Substitutions in a minibinder against an invasion associated locus B protein

The target is an invasion associated locus B family protein from Hyphomicrobiales.

Target sequence: MKIMRLSSLSALSAFVLLAASSPSAAEEELSWHAWAGEGGASLVYGMAESDYVLLSLACESADGPVMLFFPYEPEGAQDGAAYRLTLEAGSQALTIETTGSRMEMDDLFMLEGQLPKGEELKGLLGGTGVLKVSVGKDVTELPLTSAGDAAREFLAVCAP

Starting binder: DFDEFMDMFFSIMELRFDYREEVKELAENGKLSPEELKKAKKILKLLERIFFSMFRRMMRRFRQ

Predicted starting complex, target first:
């Protein structure tokens, strides 16, 4: 039955294809994290074991502004220049003006701005799917699938 | 402790924001001399350096 052994090898190839479709995703290295204290809170999308951060939000108190920090370097980036930044998720969108800063120690460029504390912010962070961060023609997509508890903890302090 | 660090971090964040906005408003209204503006910009760079040093430390501790 020499021909049947060749058929068995075809079945093994099917197992290899199924094993290659591993459920592991890059999102296991990146996730949403929150910290909340007596007055302020922080919400971060980044890598759990490193300084790699893609987006950070913070407020000093419920009465103060929500600050956004986005490590992103536009073409021709200039310290102190203004950059428009748009957040989108589902049907919600917010556009803000940011100021760029050169972080000298890390050779990084950071966009910094204020987010309004309204239903639009809650809708952006409370949604499912993807949060899009747009600066000029560039779009950075952050999955919201792991955001739930962290986003709720942050919003309970910063935008109650 | 980390809670005290975060309180200080948020205080510096707000101070830096408020001072930058005040300097911007005064400069736009012509209420700063060239010497005053130069000093204000130097103070803003110092606050920026302090804040981002604290920001980096927050990121490291936050992940533990």
């Amino acid at each position: 039955m020499k021909i049947m052994r060749l058929s068995s090898l075809s079945a093994l190839s099917a197992f290899v294809l199924l094993a290659a479709s591993s459920p592991s995703a890059a999102e296991e290295e990146l996730s949403w994290h929150a910290w909340a204290g007596e007055g302020g809170a922080s919400l971060v999308y980044g890598m759990a074991e490193s300084d790699y951060v893609l987006l950070s939000l913070a407020c000093e108190s419920a009465d103060g502004p929500v600050m956004l920090f986005f490590p992103y370097e536009p073409e021709g980036a200039q310290d102190g220049a203004a950059y428009r930044l748009t957040l989108e998720a589902g049907s919600q969108a917010l556009t803000i003006e940011t100021t760029g800063s050169r972080m000298e120690m890390d050779d990084l460029f950071m966009l910094e701005g204020q987010l309004p504390k309204g239903e639009e912010l809650k809708g952006l962070l409370g949604g499912t799917g993807v949060l899009k961060v747009s600066v000029g023609k560039d779009v950075t997509e952050l999955p919201l699938t792991s955001a739930g508890d962290a986003a709720r903890e942050f919003l309970a302090v910063c935008a109650p | 402790d980390f809670d005290e660090f975060m309180d200080m971090f948020f205080s510096i964040m707000e101070l830096r924001f408020d001072y930058r906005e005040e300097v911007k408003e005064l400069a736009e209204n012509g209420k700063l001399s060239p010497e005053e503006l130069k000093k204000a910009k130097k103070i803003l760079k110092l606050l920026e350096r302090i804040f981002f040093s604290m920001f980096r430390r927050m990121m490291r501790r936050f992940r533990q």

All structures and binding outcomes here come from prediction rather than measurement.

Q: Is F10Y/R60N/F62M likely to hurt the starting binder's interaction with the target?

A: Yes, it is predicted to hurt, and the start remains the parent, the best design so far. In the parent, F10 on helix 1 lies against target W35, G40, A41, C59 and E60. In the binder's tail, R60 forms a salt bridge with target D51, and F62 covers target H33, A34, W35 and V44. The mutant cannot be placed reliably, so the cost could come from the added hydroxyl, the lost charge or the lost ring.

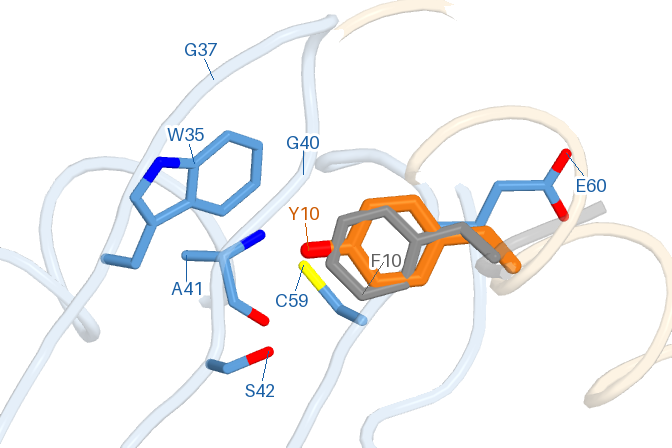
F10Y near target W35, A41 and E60, with the old side chain gray, the new one orange and target residues blue. Throughout, dashed lines are the polar contacts of just the one model drawn; the discussion ignores those that don't recur across predictions.

Q: Is the F10L mutant predicted to bind the target more strongly?

A: Yes, far more strongly, and it becomes the parent. Leucine keeps the contacts with target W35, G40, A41 and E60, giving up only C59, while binder D3 gains a hydrogen bond to W35. A smaller hydrophobic side chain may let helix 1 settle better against this patch.

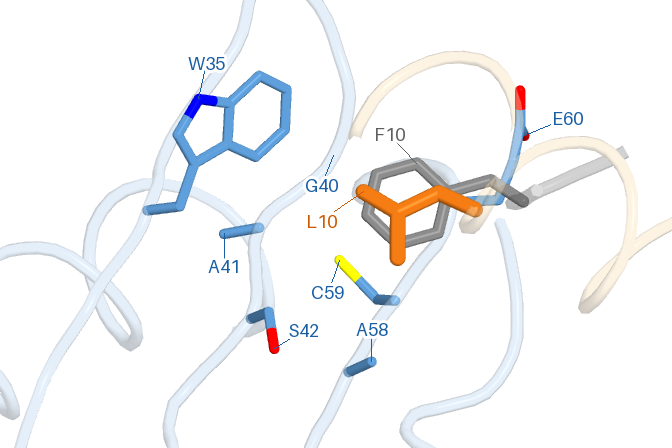
F10L among target W35, G40, A41, C59 and E60.

Q: Is predicted binding worse or better with S11N/F55V/M59H?

A: Much worse. The parent's S11 only grazes target E60, but its F55, on helix 2, rests on target V53, S56, F69 and M110, and its M59, in the tail, lies among target H33, V44, G46, M47 and V53. The mutant has no dependable placement. Valine's short reach and histidine's rigid, polar ring are both plausible causes.

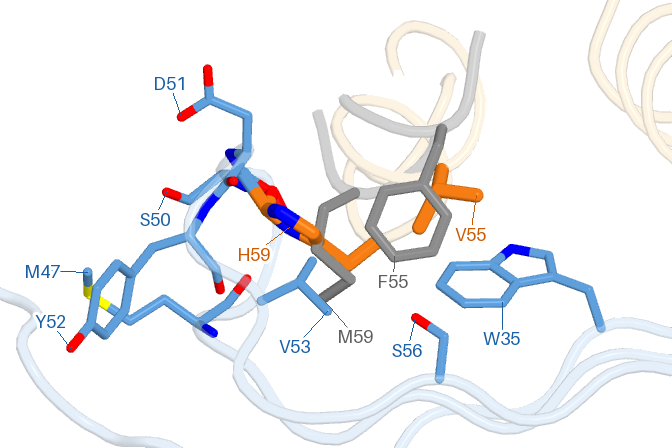
M59H and F55V near target M47, V53 and S56.

Q: Which direction does the computed affinity move with L10F/M59Q/R63K?

A: Sharply downward, with no clear binding position. L10F undoes the earlier gain beside target W35, M59Q puts an amide among largely nonpolar target contacts, and R63K alters a tail residue that only brushes target A48 and E49. The starting binder docks with F10, so that reversal alone probably does not explain everything.

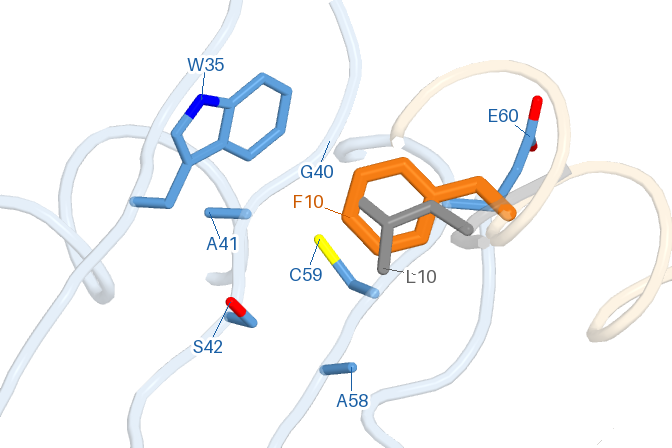
L10F beside target W35, A41 and E60.

Q: True or false: relative to the parent, L10M/F17K/R63Q would favor binding.

A: False; it is predicted to disfavor binding strongly. The parent's L10 sits by target W35, its F17 on helix 1 covers target P65 and M67, and its R63 is peripheral. Lysine brings a charge to the nonpolar P65 and M67 patch, a reasonable suspect, but the mutant's placement is too uncertain to confirm this.

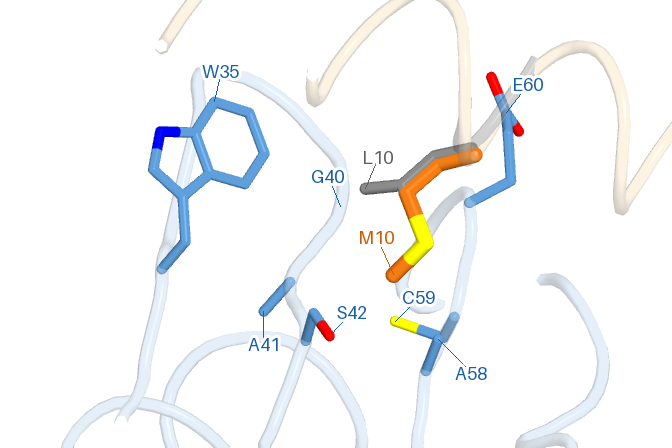
L10M, overlaid on the parent's pose, near target W35, A41 and E60.

Q: Quick check on F17L/F51Y/R60P: predicted gain, loss, or wash?

A: A large loss, with no trustworthy complex. F17L shrinks the group covering target P65 and M67, and F51Y adds a hydroxyl where helix 2 meets target F69. Proline cannot keep binder R60's salt bridge to target D51, and it may disturb the backbone hydrogen bond to target S50. Any of these could contribute.

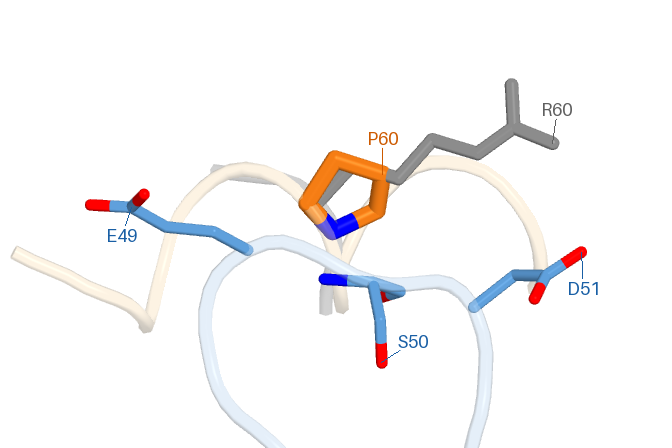
R60P, overlaid on the parent's pose, beside target E49, S50 and D51.

Q: Is D3A/R56A/M59R likely to hurt the interaction?

A: Yes, the predicted harm is large, and the mutant finds no convincing position. The alanines can make neither binder D3's hydrogen bond to target W35 nor the salt bridges from R56, on helix 2, to target D51 and D106. M59R also puts a long, charged side chain where methionine meets target V44 and V53.

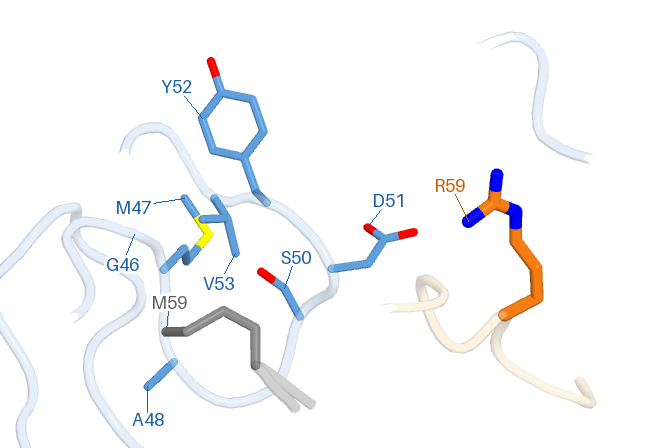
M59R, overlaid on the parent's pose, near target M47, D51 and V53.

Q: Is the R56K/M58V/M59N mutant predicted to bind more strongly?

A: Yes, and it becomes the parent, carrying all three substitutions forward. Binder K56 keeps the salt bridge to target D106 but loses D51 and L108, and V58 in the tail touches target V44 more lightly than methionine does. Binder N59 retains target V44, V53 and the backbone bond to E49, and adds hydrogen bonds to the backbone of target M47, S50 and Y52. A short amide may suit this loop better than histidine, glutamine or arginine, though no mutant isolates it.

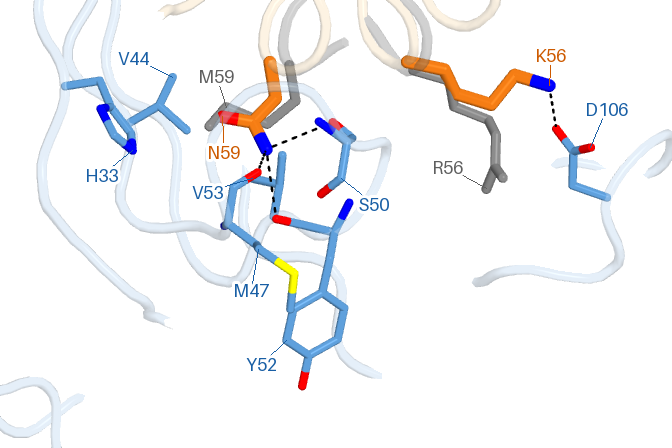
M59N and R56K with target V44, M47, S50, Y52 and D106.

Q: Is predicted binding worse or better with F17R/E48D/F52L?

A: Far worse. Binder R17 only skims target M67, whereas F17 covers P65, M67 and Q114. On helix 2, D48 meets target M103 and is no longer close to the like-charged D79, while L52 keeps M103 but trades S101 and M110 for D106 and L108. The binder shifts, and its D3 and L10 lose their hold on target W35. This suggests that one or both rings help set its overall position.

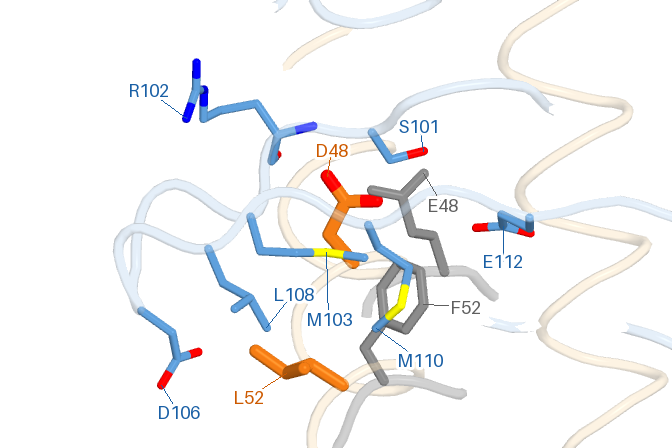
F52L and E48D near target S101, M103, D106 and M110.

Q: Which direction does the computed affinity move with R16H/R60N/R63Q?

A: Steeply downward. On helix 1, H16 scarcely reaches target E112, the salt-bridge partner of R16. Binder N60 keeps the backbone bond to target S50 but loses the bridge to D51, and Q63 loses a faint contact with target E49. A few new contacts appear elsewhere, but losing positive charge against these acidic residues probably outweighs them.

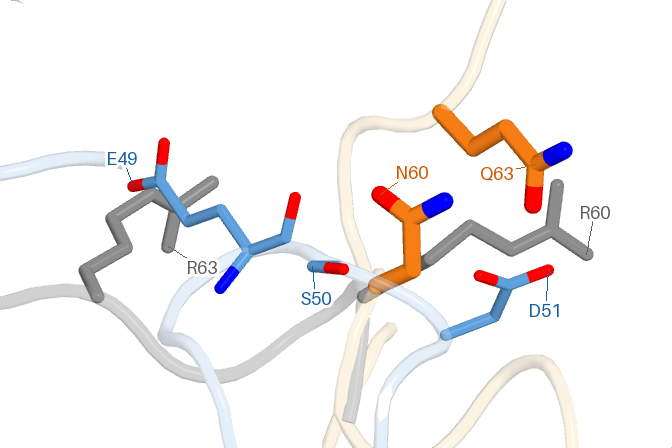
R60N and R63Q beside target E49, S50 and D51.

Q: True or false: relative to the parent, M13P/F55L/K56M would favor binding.

A: False; predicted binding falls heavily, and the mutant cannot be positioned with confidence. The parent's M13 nestles against target A58, C59, M67 and F69, and proline there would probably distort helix 1. F55L removes the ring lying on target S56, F69 and M110, while K56M removes the charge paired with target D106.

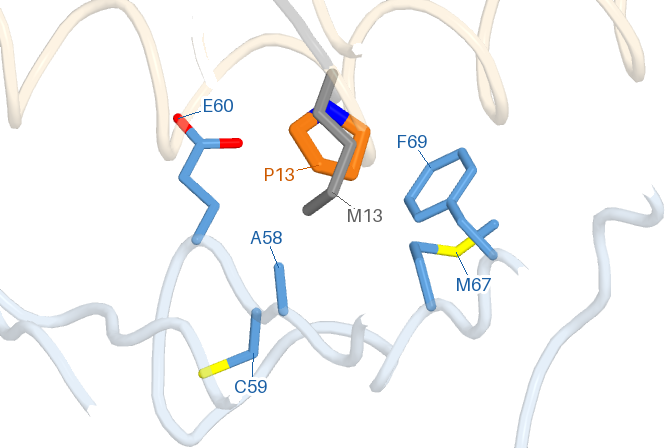
M13P near target A58, C59, M67 and F69.

Q: Quick check on F51M/R60E/Q64Y: predicted gain, loss, or wash?

A: A heavy loss. Binder M51 still meets target F69, but E60 keeps only a slight touch on target S50, losing R60's backbone bond there and its salt bridge to D51. At the binder's end, Y64 loses Q64's contact with target E27. Binder L10 also leaves target A41, and N59 loses its bond to target Y52. Repulsion from the acidic target E49 and D51 is a likely contributor.

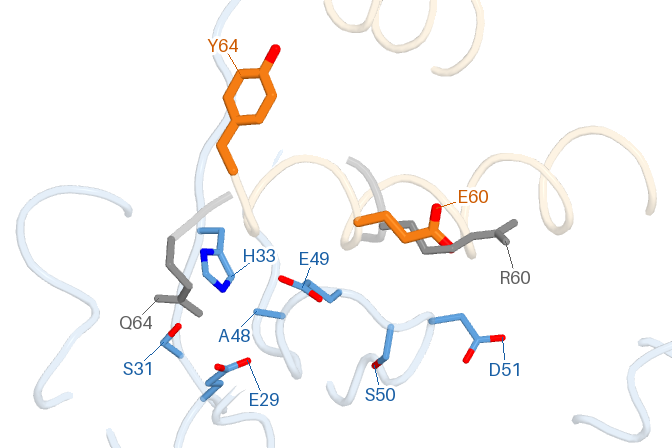
R60E and Q64Y near target H33, E49, S50 and D51.

Q: Is D7K/F9Y/L44A likely to hurt the interaction?

A: No, it is predicted to help, and this mutant becomes the parent. On helix 1, K7 lies against target W35, which D7 only grazes, and Y9 lightly reaches target S56 and F69, where F9 has no lasting contact. Position 44 on helix 2 makes no stable target contact with either residue. Binder F55 gains target V53, while N59 loses V53 and its bond to target Y52 and now binds S50 through its own backbone. Lysine's long, positively tipped chain may suit the tryptophan ring, but the credit cannot be divided.

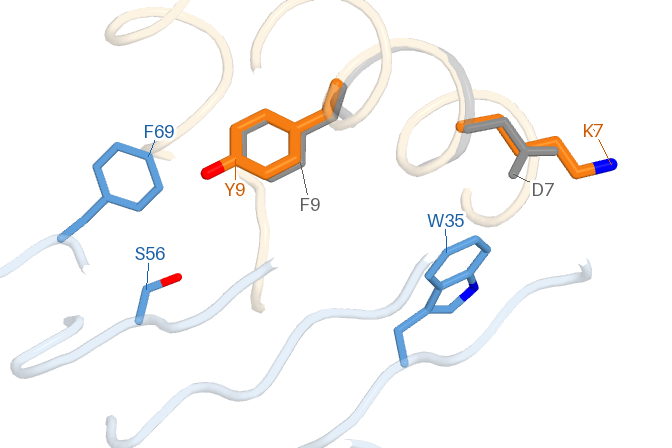
D7K and F9Y with target W35, S56 and F69.

Q: Is the E14G mutant predicted to bind more strongly?

A: No, it appears comparable, and the parent stays. Glycine on helix 1 removes a negative charge beside target E60, along with most of the contact there. Binder D18 then comes close to that same glutamate, so one repulsion may simply replace another.

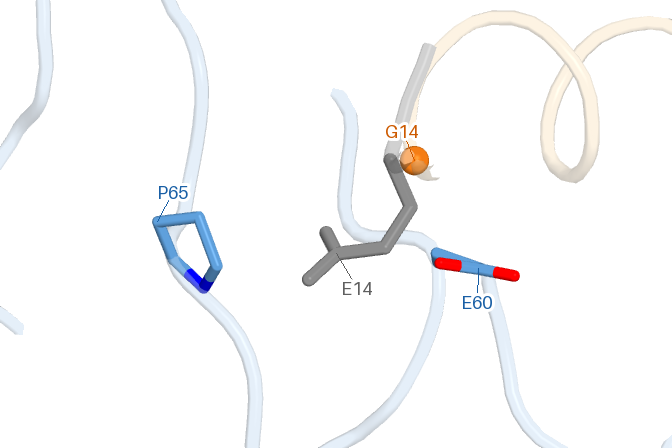
E14G near target E60 and P65.

Q: Is predicted binding worse or better with L10I/V58A/R60K?

A: Much worse. Binder I10 keeps target W35, A41 and E60 but misses G40, and A58 loses light contacts with target V44 and V53. Binder K60 touches target S50 and D51, whereas this parent's R60 meets only S50. Binder N59 regains target V53 but loses its hydrogen bonds to M47 and E49, and F55 leaves target P71. A loosened tail may contribute, though these modest changes do not fully explain so large a drop.

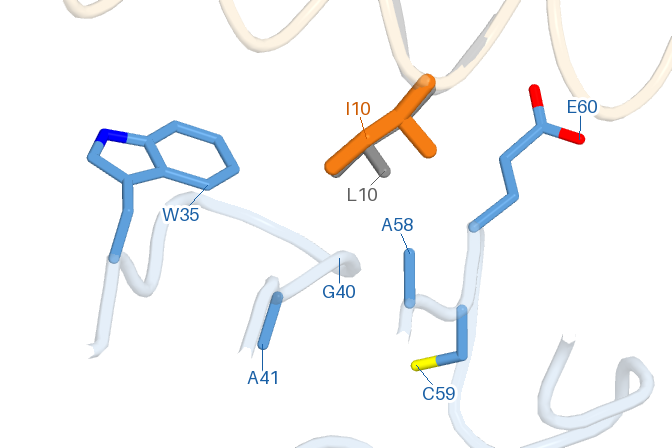
L10I among target W35, G40, A41 and E60.

Q: Which direction does the computed affinity move with F52L/F55M/R61H?

A: Far downward. Binder L52 keeps target M103 but loses S101 and M110, and M55 keeps target F69 and M110 but loses V53, S56 and P71. In the tail, H61 gives up faint contacts with target W35 and E49. Binder F17 also slips off target P65. The two phenylalanines probably cover this broad surface better than their nonaromatic replacements.

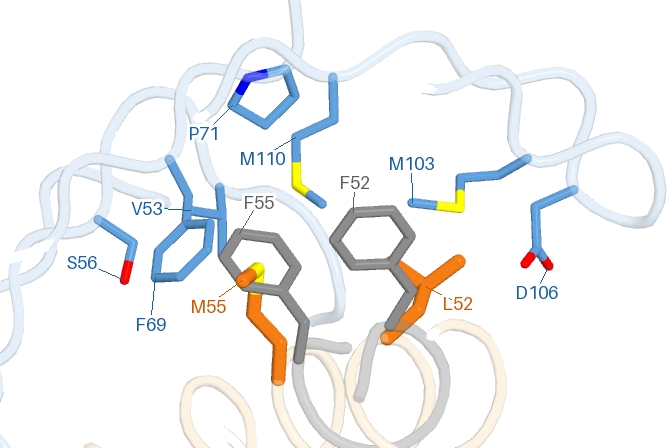
F55M and F52L near target V53, F69, P71, M103 and M110.

The best design overall is D7K/F9Y/F10L/L44A/R56K/M58V/M59N, with a confidently modelled interface and far better predicted binding than the start.

Final binder: DFDEFMKMYLSIMELRFDYREEVKELAENGKLSPEELKKAKKIAKLLERIFFSMFKRVNRRFRQ

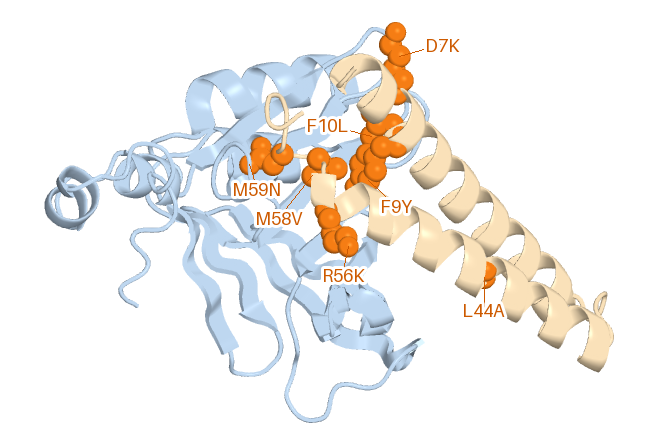
The final complex, with the target pale blue, the binder pale orange and side chains that differ from the start as orange spheres.

The predictions favor a binder that surrounds target W35 with F2, M6, K7 and L10 and hydrogen-bonds to it through D3. Leucine over phenylalanine at position 10 is the one gain traced to a single substitution; the other preferences are inferred from contacts and combined changes. Binder M13, F17, F51, F52 and F55 supply large hydrophobic side chains for the surface around target M67, F69, M103 and M110.

Around that core, the predictions favor positive charges facing acids: binder R16 and R20 with target E112, K45 with target D79, and K56 with target D106. In the tail, they favor a short amide at binder position 59, bonding to the target loop around M47 to S50, and retaining arginine at 60. Binder position 14 tolerates glycine. They argue against prolines at binder positions 13 or 60, a charge at 17, smaller side chains at 52 and 55, and an acidic residue facing target E49 and D51.